Sequence variants of a minibinder against the bovine adenovirus 4 protease

The binder covered an exposed strand of the bovine adenovirus 4 protease, a partly hydrophobic helix beside it, and nearby loops bearing charged side chains. All structures and effects of mutations were inferred from computed models, and none was measured.

Target sequence: MSGTSESELKHLLSSLHLTYGFLGTFDCRFPGFLQKNKVQTAIVNTGPREKGGVHWVAMAWDPIYYKMYIFDPLGWKESQLQSLYNYSYQSMLKRSALTESERCITVEKNTQSVQCTCSGACGLFCVFFLYCFYKYRGKAFNNELFQSLNGASPSLTPSDPSSLHKNQDILYDFFICKSSYFRHNKKMLISNTKLGLIKSH

Starting binder, 79 residues: GPELSADIIEDVYDMLRELRVVPDPNPGGIRYFALYSVELTASKDNRYFTLRIRARKIPPEDVEAAEELPIRIRARKEQ

A model of the two together, with the target as the first chain:
């Protein structure tokens, strides 16, 4: 269901100059953010690596605001990630725990989908989110770029998918504008992530 | 905008289930931190939430009791 490989994700991030603090791409066993005084980002698959790609989510740590971001392009809540993907980020949260004598951690997580379940675009949306994180520190969900994406209630069968379909155009326009790697590999990267690639009946 | 949905509140309870008491290994032994404040704010556009979690160091003998306390979430909508 993920249409962008680990190698492609890394090239996209490099092309966008987003490698500072990027820990890498991980499978469902991502250990968490263990260096709380540093910017850290990751793109994490909900499945084990030996099973191939299932679904990509983005995670980020901002040491200035002491804030963890969890971005799921499909907007699933934790119980839905558990039931649909057998995935939980609870132990990652536990291992990412506070380091000071009186501890305060802020978690921010999206509650709306930006991606149609019919597409393989989760990896591209994750890179888009990390761009927002690096550019708009402290406001990764609250800026003009991220908010240009339409949000919808998470659903396997959305009642009005047209707003999510428009997001694909916004996403591709962003990468065409910003990423030389995307422009050079446009046919492949679009073809593997397009709307209708995944049957949703 | 609408109030926080029960689904978001329940999701946050699920998220916090394993975080009520957090062990912190260090050379002098394991330190334990118990949650004492959980604040949930829905964003103005209702598209993300912010969860602020505060924890305080507790003696090891208090860990079992702290793990049994109900999690109380103070929830609000951003203005």
């Amino acid at each position: 269901m993920s249409g962008t490989s680990e190698s492609e994700l890394k090239h996209l991030l490099s092309s966008l100059h987003l490698t500072y603090g990027f820990l890498g791409t991980f499978d469902c066993r991502f250990p968490g953010f263990l260096q709380k005084n540093k910017v850290q980002t990751a793109i994490v698959n909900t499945g084990p690596r030996e099973k191939g790609g299932v679904h990509w989510v983005a995670m980020a740590w901002d040491p200035i605001y002491y804030k963890m971001y969890i971005f799921d392009p499909l907007g699933w809540k934790e119980s839905q990630l558990q039931s649909l993907y057998n995935y939980s980020y609870q132990s990652m949260l536990k291992r990412s725990a506070l380091t000071e004598s009186e501890r305060c951690i802020t978690v921010e997580k999206n509650t709306q989908s930006v991606q149609c379940t019919c597409s393989g675009a989760c990896g591209l949306f994750c890179v888009f989110f990390l761009y927002c994180f690096y550019k708009y520190r402290g406001k990764a969900f609250n800026n003009e770029l991220f908010q240009s994406l339409n949000g919808a209630s998470p659903s396997l069968t959305p009642s009005d998918p047209s707003s999510l379909h428009k997001n694909q155009d916004i996403l591709y326009d962003f990468f065409i504008c910003k990423s030389s790697y995307f422009r050079h590999n446009k046919k492949m990267l679009i073809s593997n992530t397009k709307l209708g690639l995944i049957k949703s009946h | 905008g609408p109030e926080l949905s029960a689904d978001i509140i329940e999701d946050v309870y699920d998220m916090l289930r394993e975080l009520r008491v957090v062990p912190d290994p260090n050379p002098g032994g394991i330190r334990y931190f118990a949650l004492y404040s959980v604040e949930l704010t829905a964003s103005k556009d209702n598209r993300y939430f912010t969860l602020r979690i505060r924890a305080r160091k507790i003696p090891p003998e208090d860990v079992e009791a702290a793990e049994e306390l109900p999690i109380r979430i103070r929830a609000r909508k951003e203005q």

The binder's third strand paired with the backbone of target Ile105, Val107 and Lys109, while its first helix lay against target Lys77, Glu78, Tyr89 and Leu93. Of the residues named here, those numbered 76 or higher belong to the target and the rest to the binder. Each mutant was made from the best design so far, called the parent.

1. With Met15 to Leu, Asp24 to Arg and Arg52 to His, the binder was predicted to bind more tightly. Leu15 kept methionine's contacts with target Tyr89 and Leu93 and added Gln90. Arg24 newly reached the Thr99 backbone, and His52 hydrogen-bonded to Thr106, where arginine had only packed. No mutation could be credited alone, and all three were carried forward.

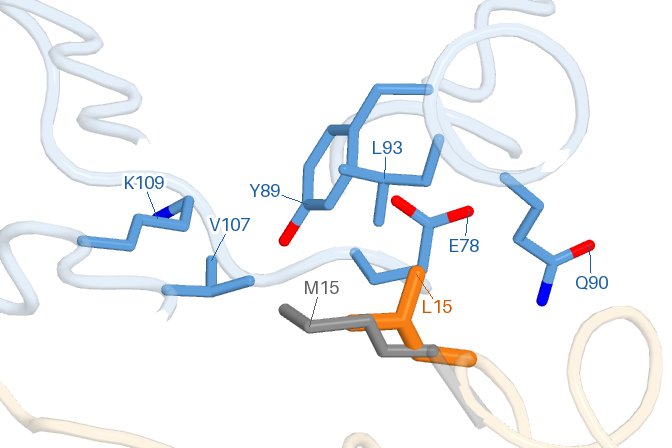
Met15 to Leu near target Tyr89, Gln90 and Leu93, with the old side chain gray, the new one orange and target residues blue. Each close-up shows one of several predicted models, with close polar atoms joined by dashes; some don't hold up in repeat predictions, and the text doesn't count them.

2. Together, Ile8 to Asp, Asp11 to Glu, Glu18 to Asn and His52 to Val were predicted to be neutral for binding. Asp8 gained a salt bridge to target Lys77, while Val52 lost the hydrogen bond to Thr106. These effects may have cancelled, and the parent was retained.

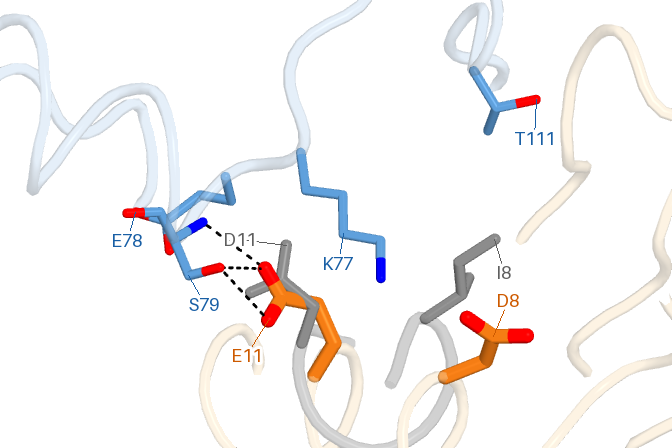
Asp11 to Glu and Ile8 to Asp near target Lys77, Glu78 and Ser79.

3. The mutant carrying Val22 to Tyr, Tyr48 to Asn and Leu51 to Tyr fell far below the parent in predicted binding. It could not be placed reliably on the target. Removing the Tyr48 ring from target Glu108, Phe141 and Asn142 was one possible cause, and crowding by the new tyrosines another.

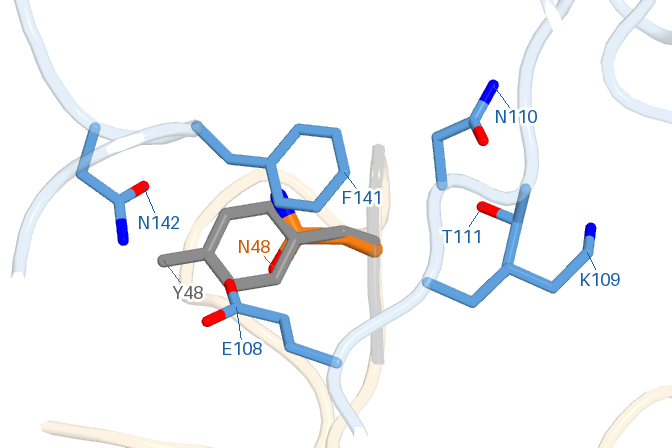
Tyr48 to Asn near target Glu108, Phe141 and Asn142.

4. The Thr50 to Asn, Leu51 to Tyr and Ile53 to Phe mutant was modelled as a much weaker binder than the parent. Its position on the target was uncertain. All three mutations lay in the pairing strand, and Tyr51, shared with mutant 3, was a suspect but was never tested alone.

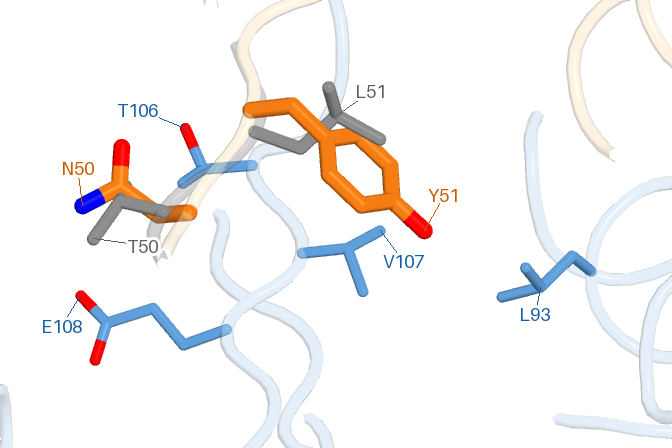
Leu51 to Tyr and Thr50 to Asn near target Leu93, Val107 and Glu108.

5. With Ile8 to Asp, Asp11 to Glu, Glu18 to Val and Ile73 to Leu, predicted binding was looser. Asp8 again paired with target Lys77, but Asp14 lost its backbone hydrogen bond to Gln90. Leu73 lay outside the interface, and the contacts singled out no cause.

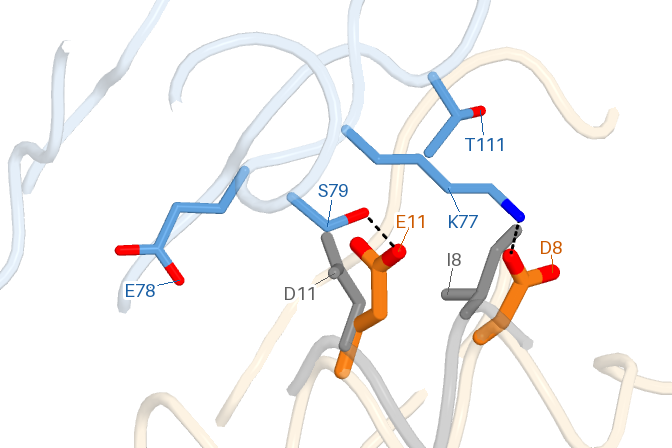
Asp11 to Glu and Ile8 to Asp beside target Lys77, Ser79 and Thr111.

6. Applied together, Asp11 to Glu, His52 to Ile, Ala55 to Val and Ala65 to Arg were computed to be neutral. Glu11 formed a salt bridge with target Lys109 and Val55 settled against Thr99, perhaps offsetting the Thr106 hydrogen bond that isoleucine could not make. Arg65 stayed clear of the target.

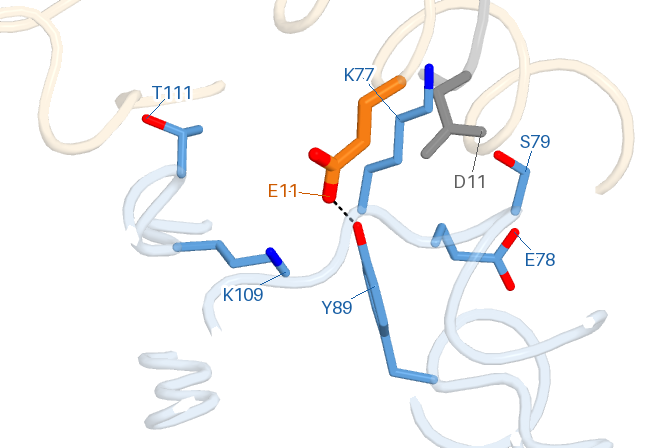
Asp11 to Glu near target Lys77, Tyr89 and Lys109.

7. The binder carrying Glu18 to Gly outperformed the parent in predicted binding and replaced it. Glycine largely gave up glutamate's contacts with target Gln90 and Lys94, while Asp11 gained a salt bridge to Lys109. A more flexible loop may have let the preceding helix shift.

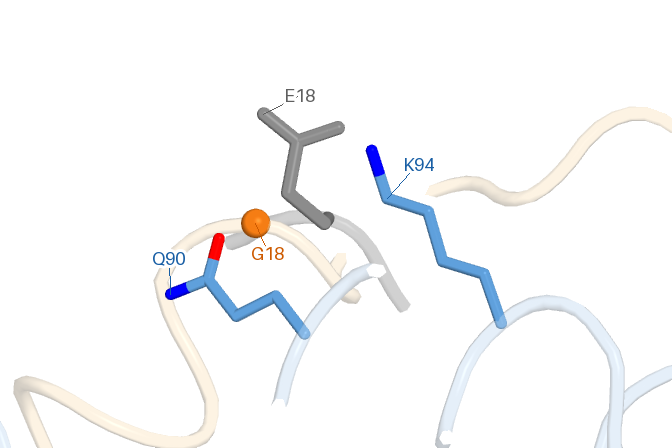
Glu18 to Gly near target Gln90 and Lys94.

8. The Ile53 to Leu mutant was no different from the parent in predicted binding. Leucine lost side-chain contact with target Ile105 but kept the backbone hydrogen bond, suggesting that strand pairing mattered more here.

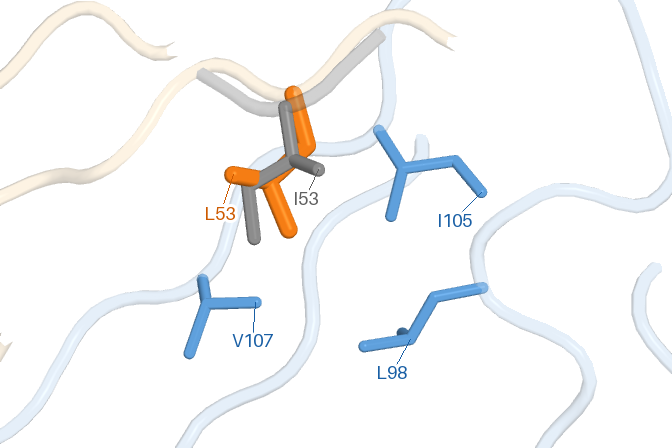
Ile53 to Leu near target Leu98, Ile105 and Val107.

9. With Arg24 to Asn, Phe33 to Asn and Lys57 to Asn, the binder was expected to bind far more loosely. Position 24 moved from target Glu100 to Leu98, position 33 lost contact with Glu102, and position 57 remained unengaged. Asparagine generally suits strands poorly, so three together may also have weakened the binder's sheet.

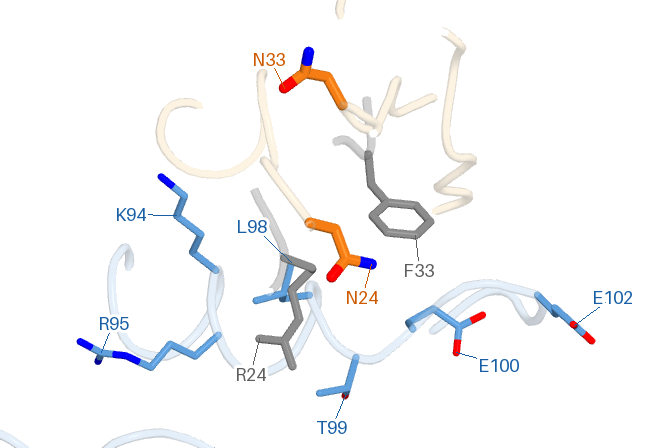
Arg24 to Asn and Phe33 to Asn near target Leu98, Glu100 and Glu102.

10. Leu19 to Ile, Leu51 to Met and His52 to Trp were together predicted to be detrimental. Ile19 added contacts with target Gln90 and Leu98, and Met51 with Val107. This packing apparently did not compensate for losing the His52 hydrogen bond to Thr106 and the salt bridges from Asp7 and Asp11.

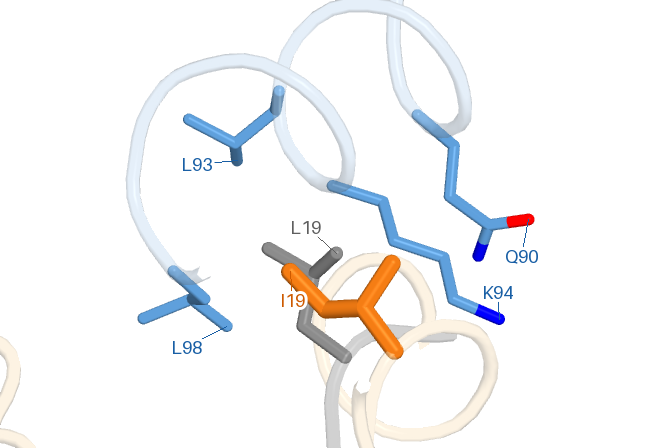
Leu19 to Ile near target Gln90, Leu93, Lys94 and Leu98.

11. The mutant carrying Glu39 to Pro, Lys44 to Glu, Thr50 to Ser and Ala55 to Phe underperformed the parent in modelled binding. Ser50 preserved the hydrogen bond to target Glu108, and Phe55 newly reached Ala97, Thr99 and Ile105, so these contacts did not explain the decline. Positions 39 and 44 lay off the interface, but proline may have disrupted the binder's second strand.

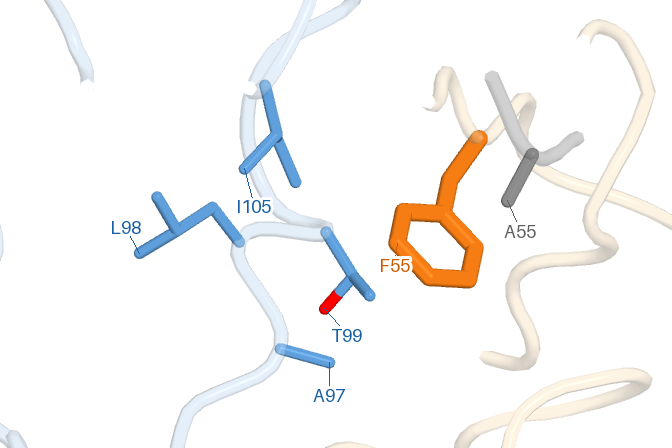
Ala55 to Phe near target Ala97, Thr99 and Ile105.

12. The Asn46 to His and Phe49 to Ile mutant was indistinguishable from the parent in computed binding. Both positions kept their hydrogen bonds, to target Thr111 and Lys109 respectively. These used the binder's backbone, which probably explained the tolerance.

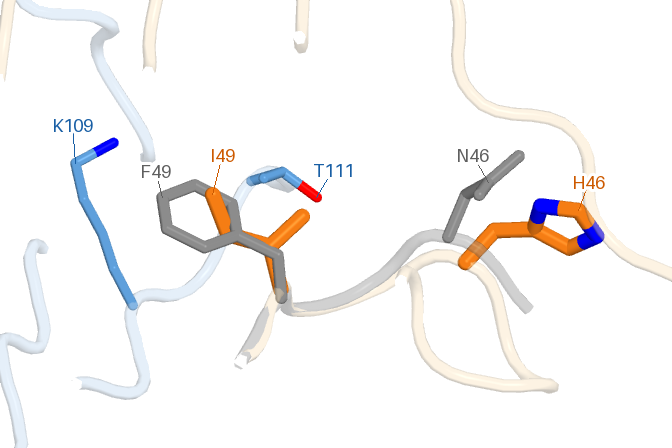
Phe49 to Ile and Asn46 to His near target Lys109 and Thr111.

13. With Asp11 to Glu alone, the binder was predicted to bind more loosely. Glutamate kept the salt bridge to target Lys109 and added a hydrogen bond to Tyr89, but Asp7 and Asp14 lost packing and His52 lost its bond to Thr106. The longer side chain may have nudged the binder out of place.

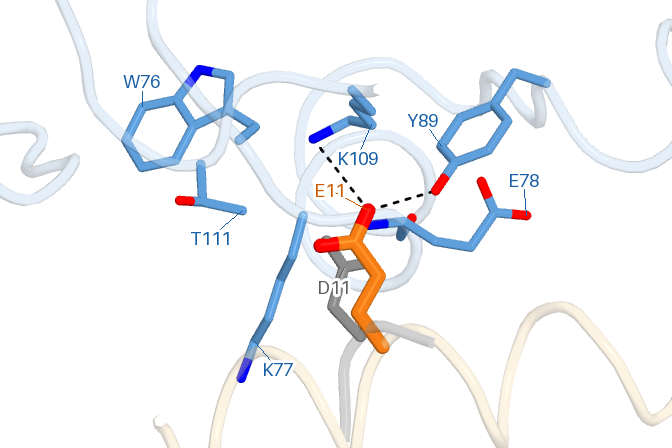
Asp11 to Glu beside target Lys77, Glu78, Tyr89 and Lys109.

14. Gly18 to Glu with Asn26 to Ala was computed to be detrimental to binding. Glu18 regained target Gln90 and Lys94, while Asp11 lost its salt bridge to Lys109, reversing the changes in mutant 7. Position 26 had no lasting contact in either form.

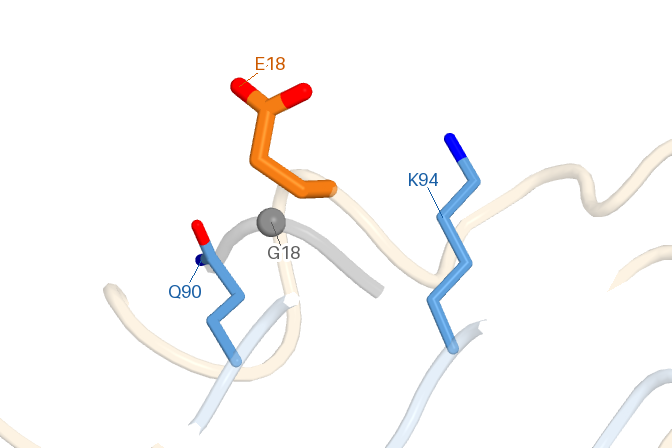
Gly18 to Glu near target Gln90 and Lys94.

15. The binder carrying Gly18 to Glu and Ala55 to Phe surpassed the parent in predicted binding and became the new parent. Glu18 again met target Gln90 and Lys94. Alanine had only grazed Glu102, whereas the phenyl ring rested on Thr99 and Ile105. This design differed from mutant 1 only by Phe55, which isolated its benefit, probably from covering nonpolar surface. The decline in mutant 11 therefore likely arose from the accompanying mutations.

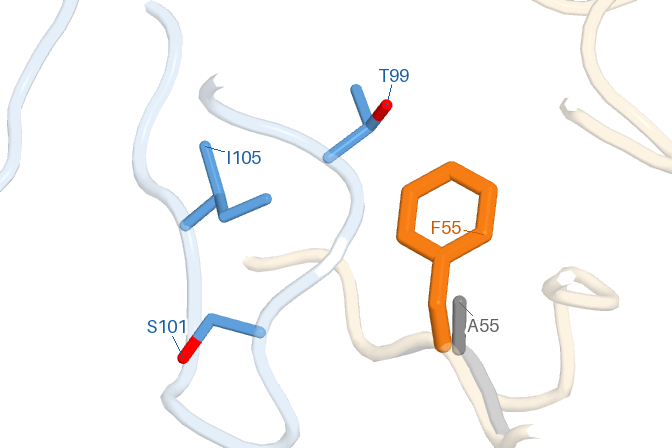
Ala55 to Phe beside target Thr99, Ser101 and Ile105.

16. The Val12 to Ala, Thr50 to Ser, Ile53 to Leu and Lys57 to Glu mutant was predicted to be a slightly stronger binder and was carried forward. Ser50 and Leu53 kept the hydrogen bonds to target Glu108 and Ile105, Ala12 stayed off the target, and Glu57 only brushed Ser101. The small gain had no clear source.

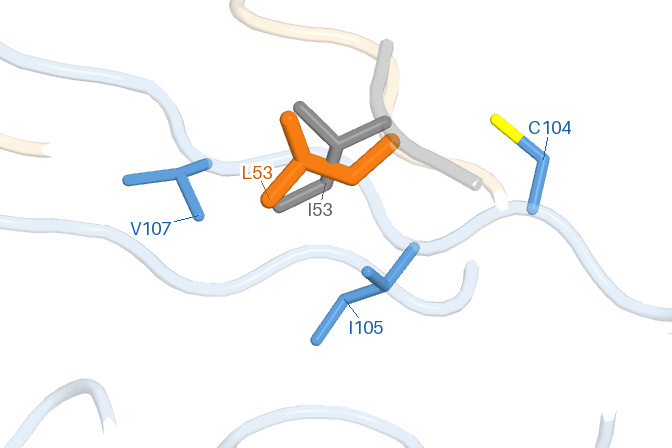
Ile53 to Leu beside target Cys104, Ile105 and Val107.

17. With Arg24 to Tyr and Phe49 to Leu, the binder was expected to bind much like the parent. Tyr24 lay against target Thr99 and Glu100, where arginine had made little contact. Leu49 reproduced phenylalanine's contacts with Lys109 and Thr111, suggesting that no ring was needed there.

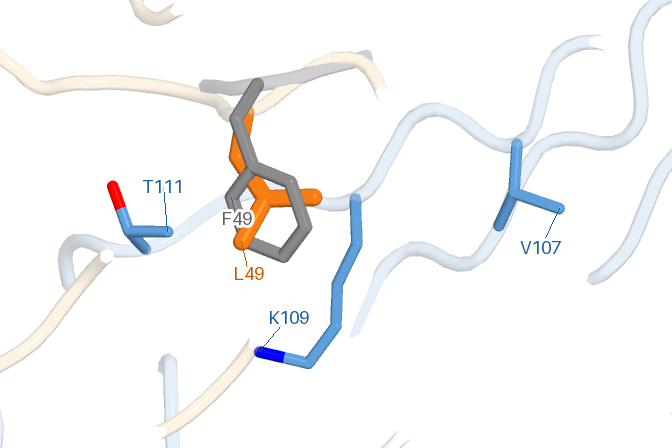
Phe49 to Leu near target Val107, Lys109 and Thr111.

18. Asp11 to Glu, Phe49 to Leu and Ser50 to Thr were jointly predicted to be neutral. The salt bridge and backbone bond to target Lys109 persisted, as did the hydrogen bond to Glu108. The cost of Glu11 in mutant 13 thus appeared to depend on the surrounding sequence.

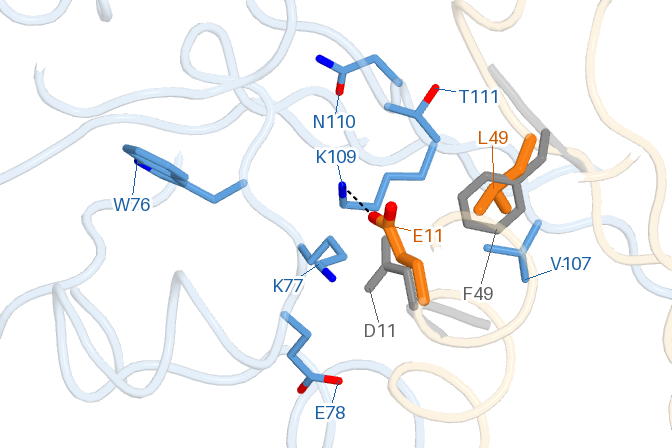
Asp11 to Glu and Phe49 to Leu near target Lys77, Lys109 and Thr111.

19. The mutant carrying Arg17 to Lys matched the parent in modelled binding and was not kept. Lysine still touched target Gln90 but lost arginine's salt bridge to Glu78, which apparently contributed little.

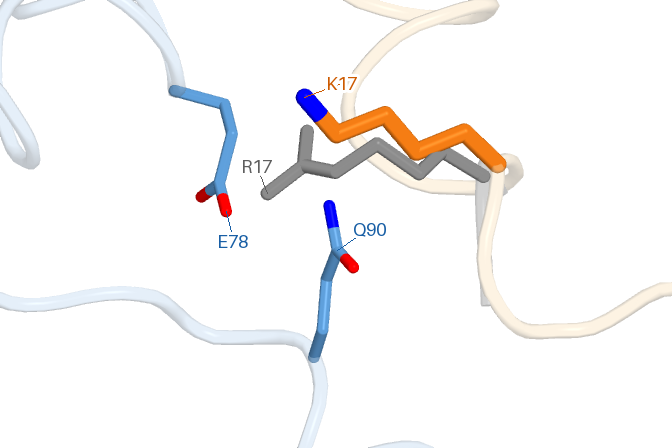
Arg17 to Lys near target Glu78 and Gln90.

Mutant 16 was the best design overall, with predicted binding far better than the start. It carried Val12 to Ala, Met15 to Leu, Asp24 to Arg, Thr50 to Ser, Arg52 to His, Ile53 to Leu, Ala55 to Phe and Lys57 to Glu.

Final binder: GPELSADIIEDAYDLLRELRVVPRPNPGGIRYFALYSVELTASKDNRYFSLHLRFREIPPEDVEAAEELPIRIRARKEQ

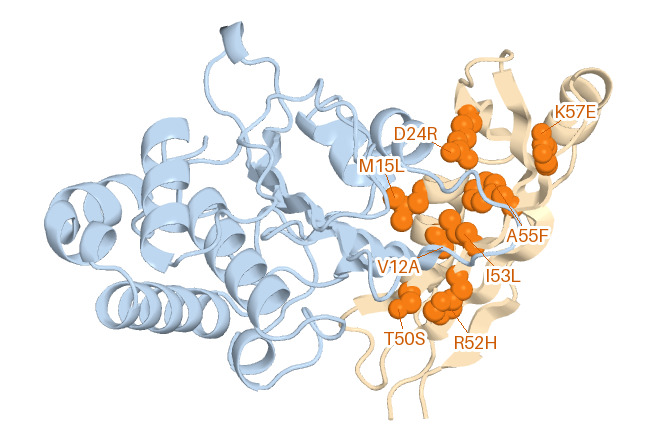
The final complex, with the target pale blue, the binder pale orange and side chains that differ from the start as orange spheres.

The predictions favored a binder strand paired with target Ile105 through Lys109, with nonpolar side chains at positions 49, 51 and 53. Along it, they favored a small hydroxyl side chain at 50 for Glu108, histidine at 52 for Thr106 and, most clearly, phenylalanine at 55 against the target loop around Ala97 to Thr99. The better designs also kept Tyr48 against Phe141, leucines at 15 and 19 against Leu93, and acidic residues at 7 and 11 facing Lys77 and Lys109, with aspartate the safer choice at 11. Glycine at 18 helped in one background but was not required. On the evidence of combined mutations only, the predictions disfavored tyrosine at 51, loss of the rings at 33 and 48, and new proline or asparagine residues in the strands.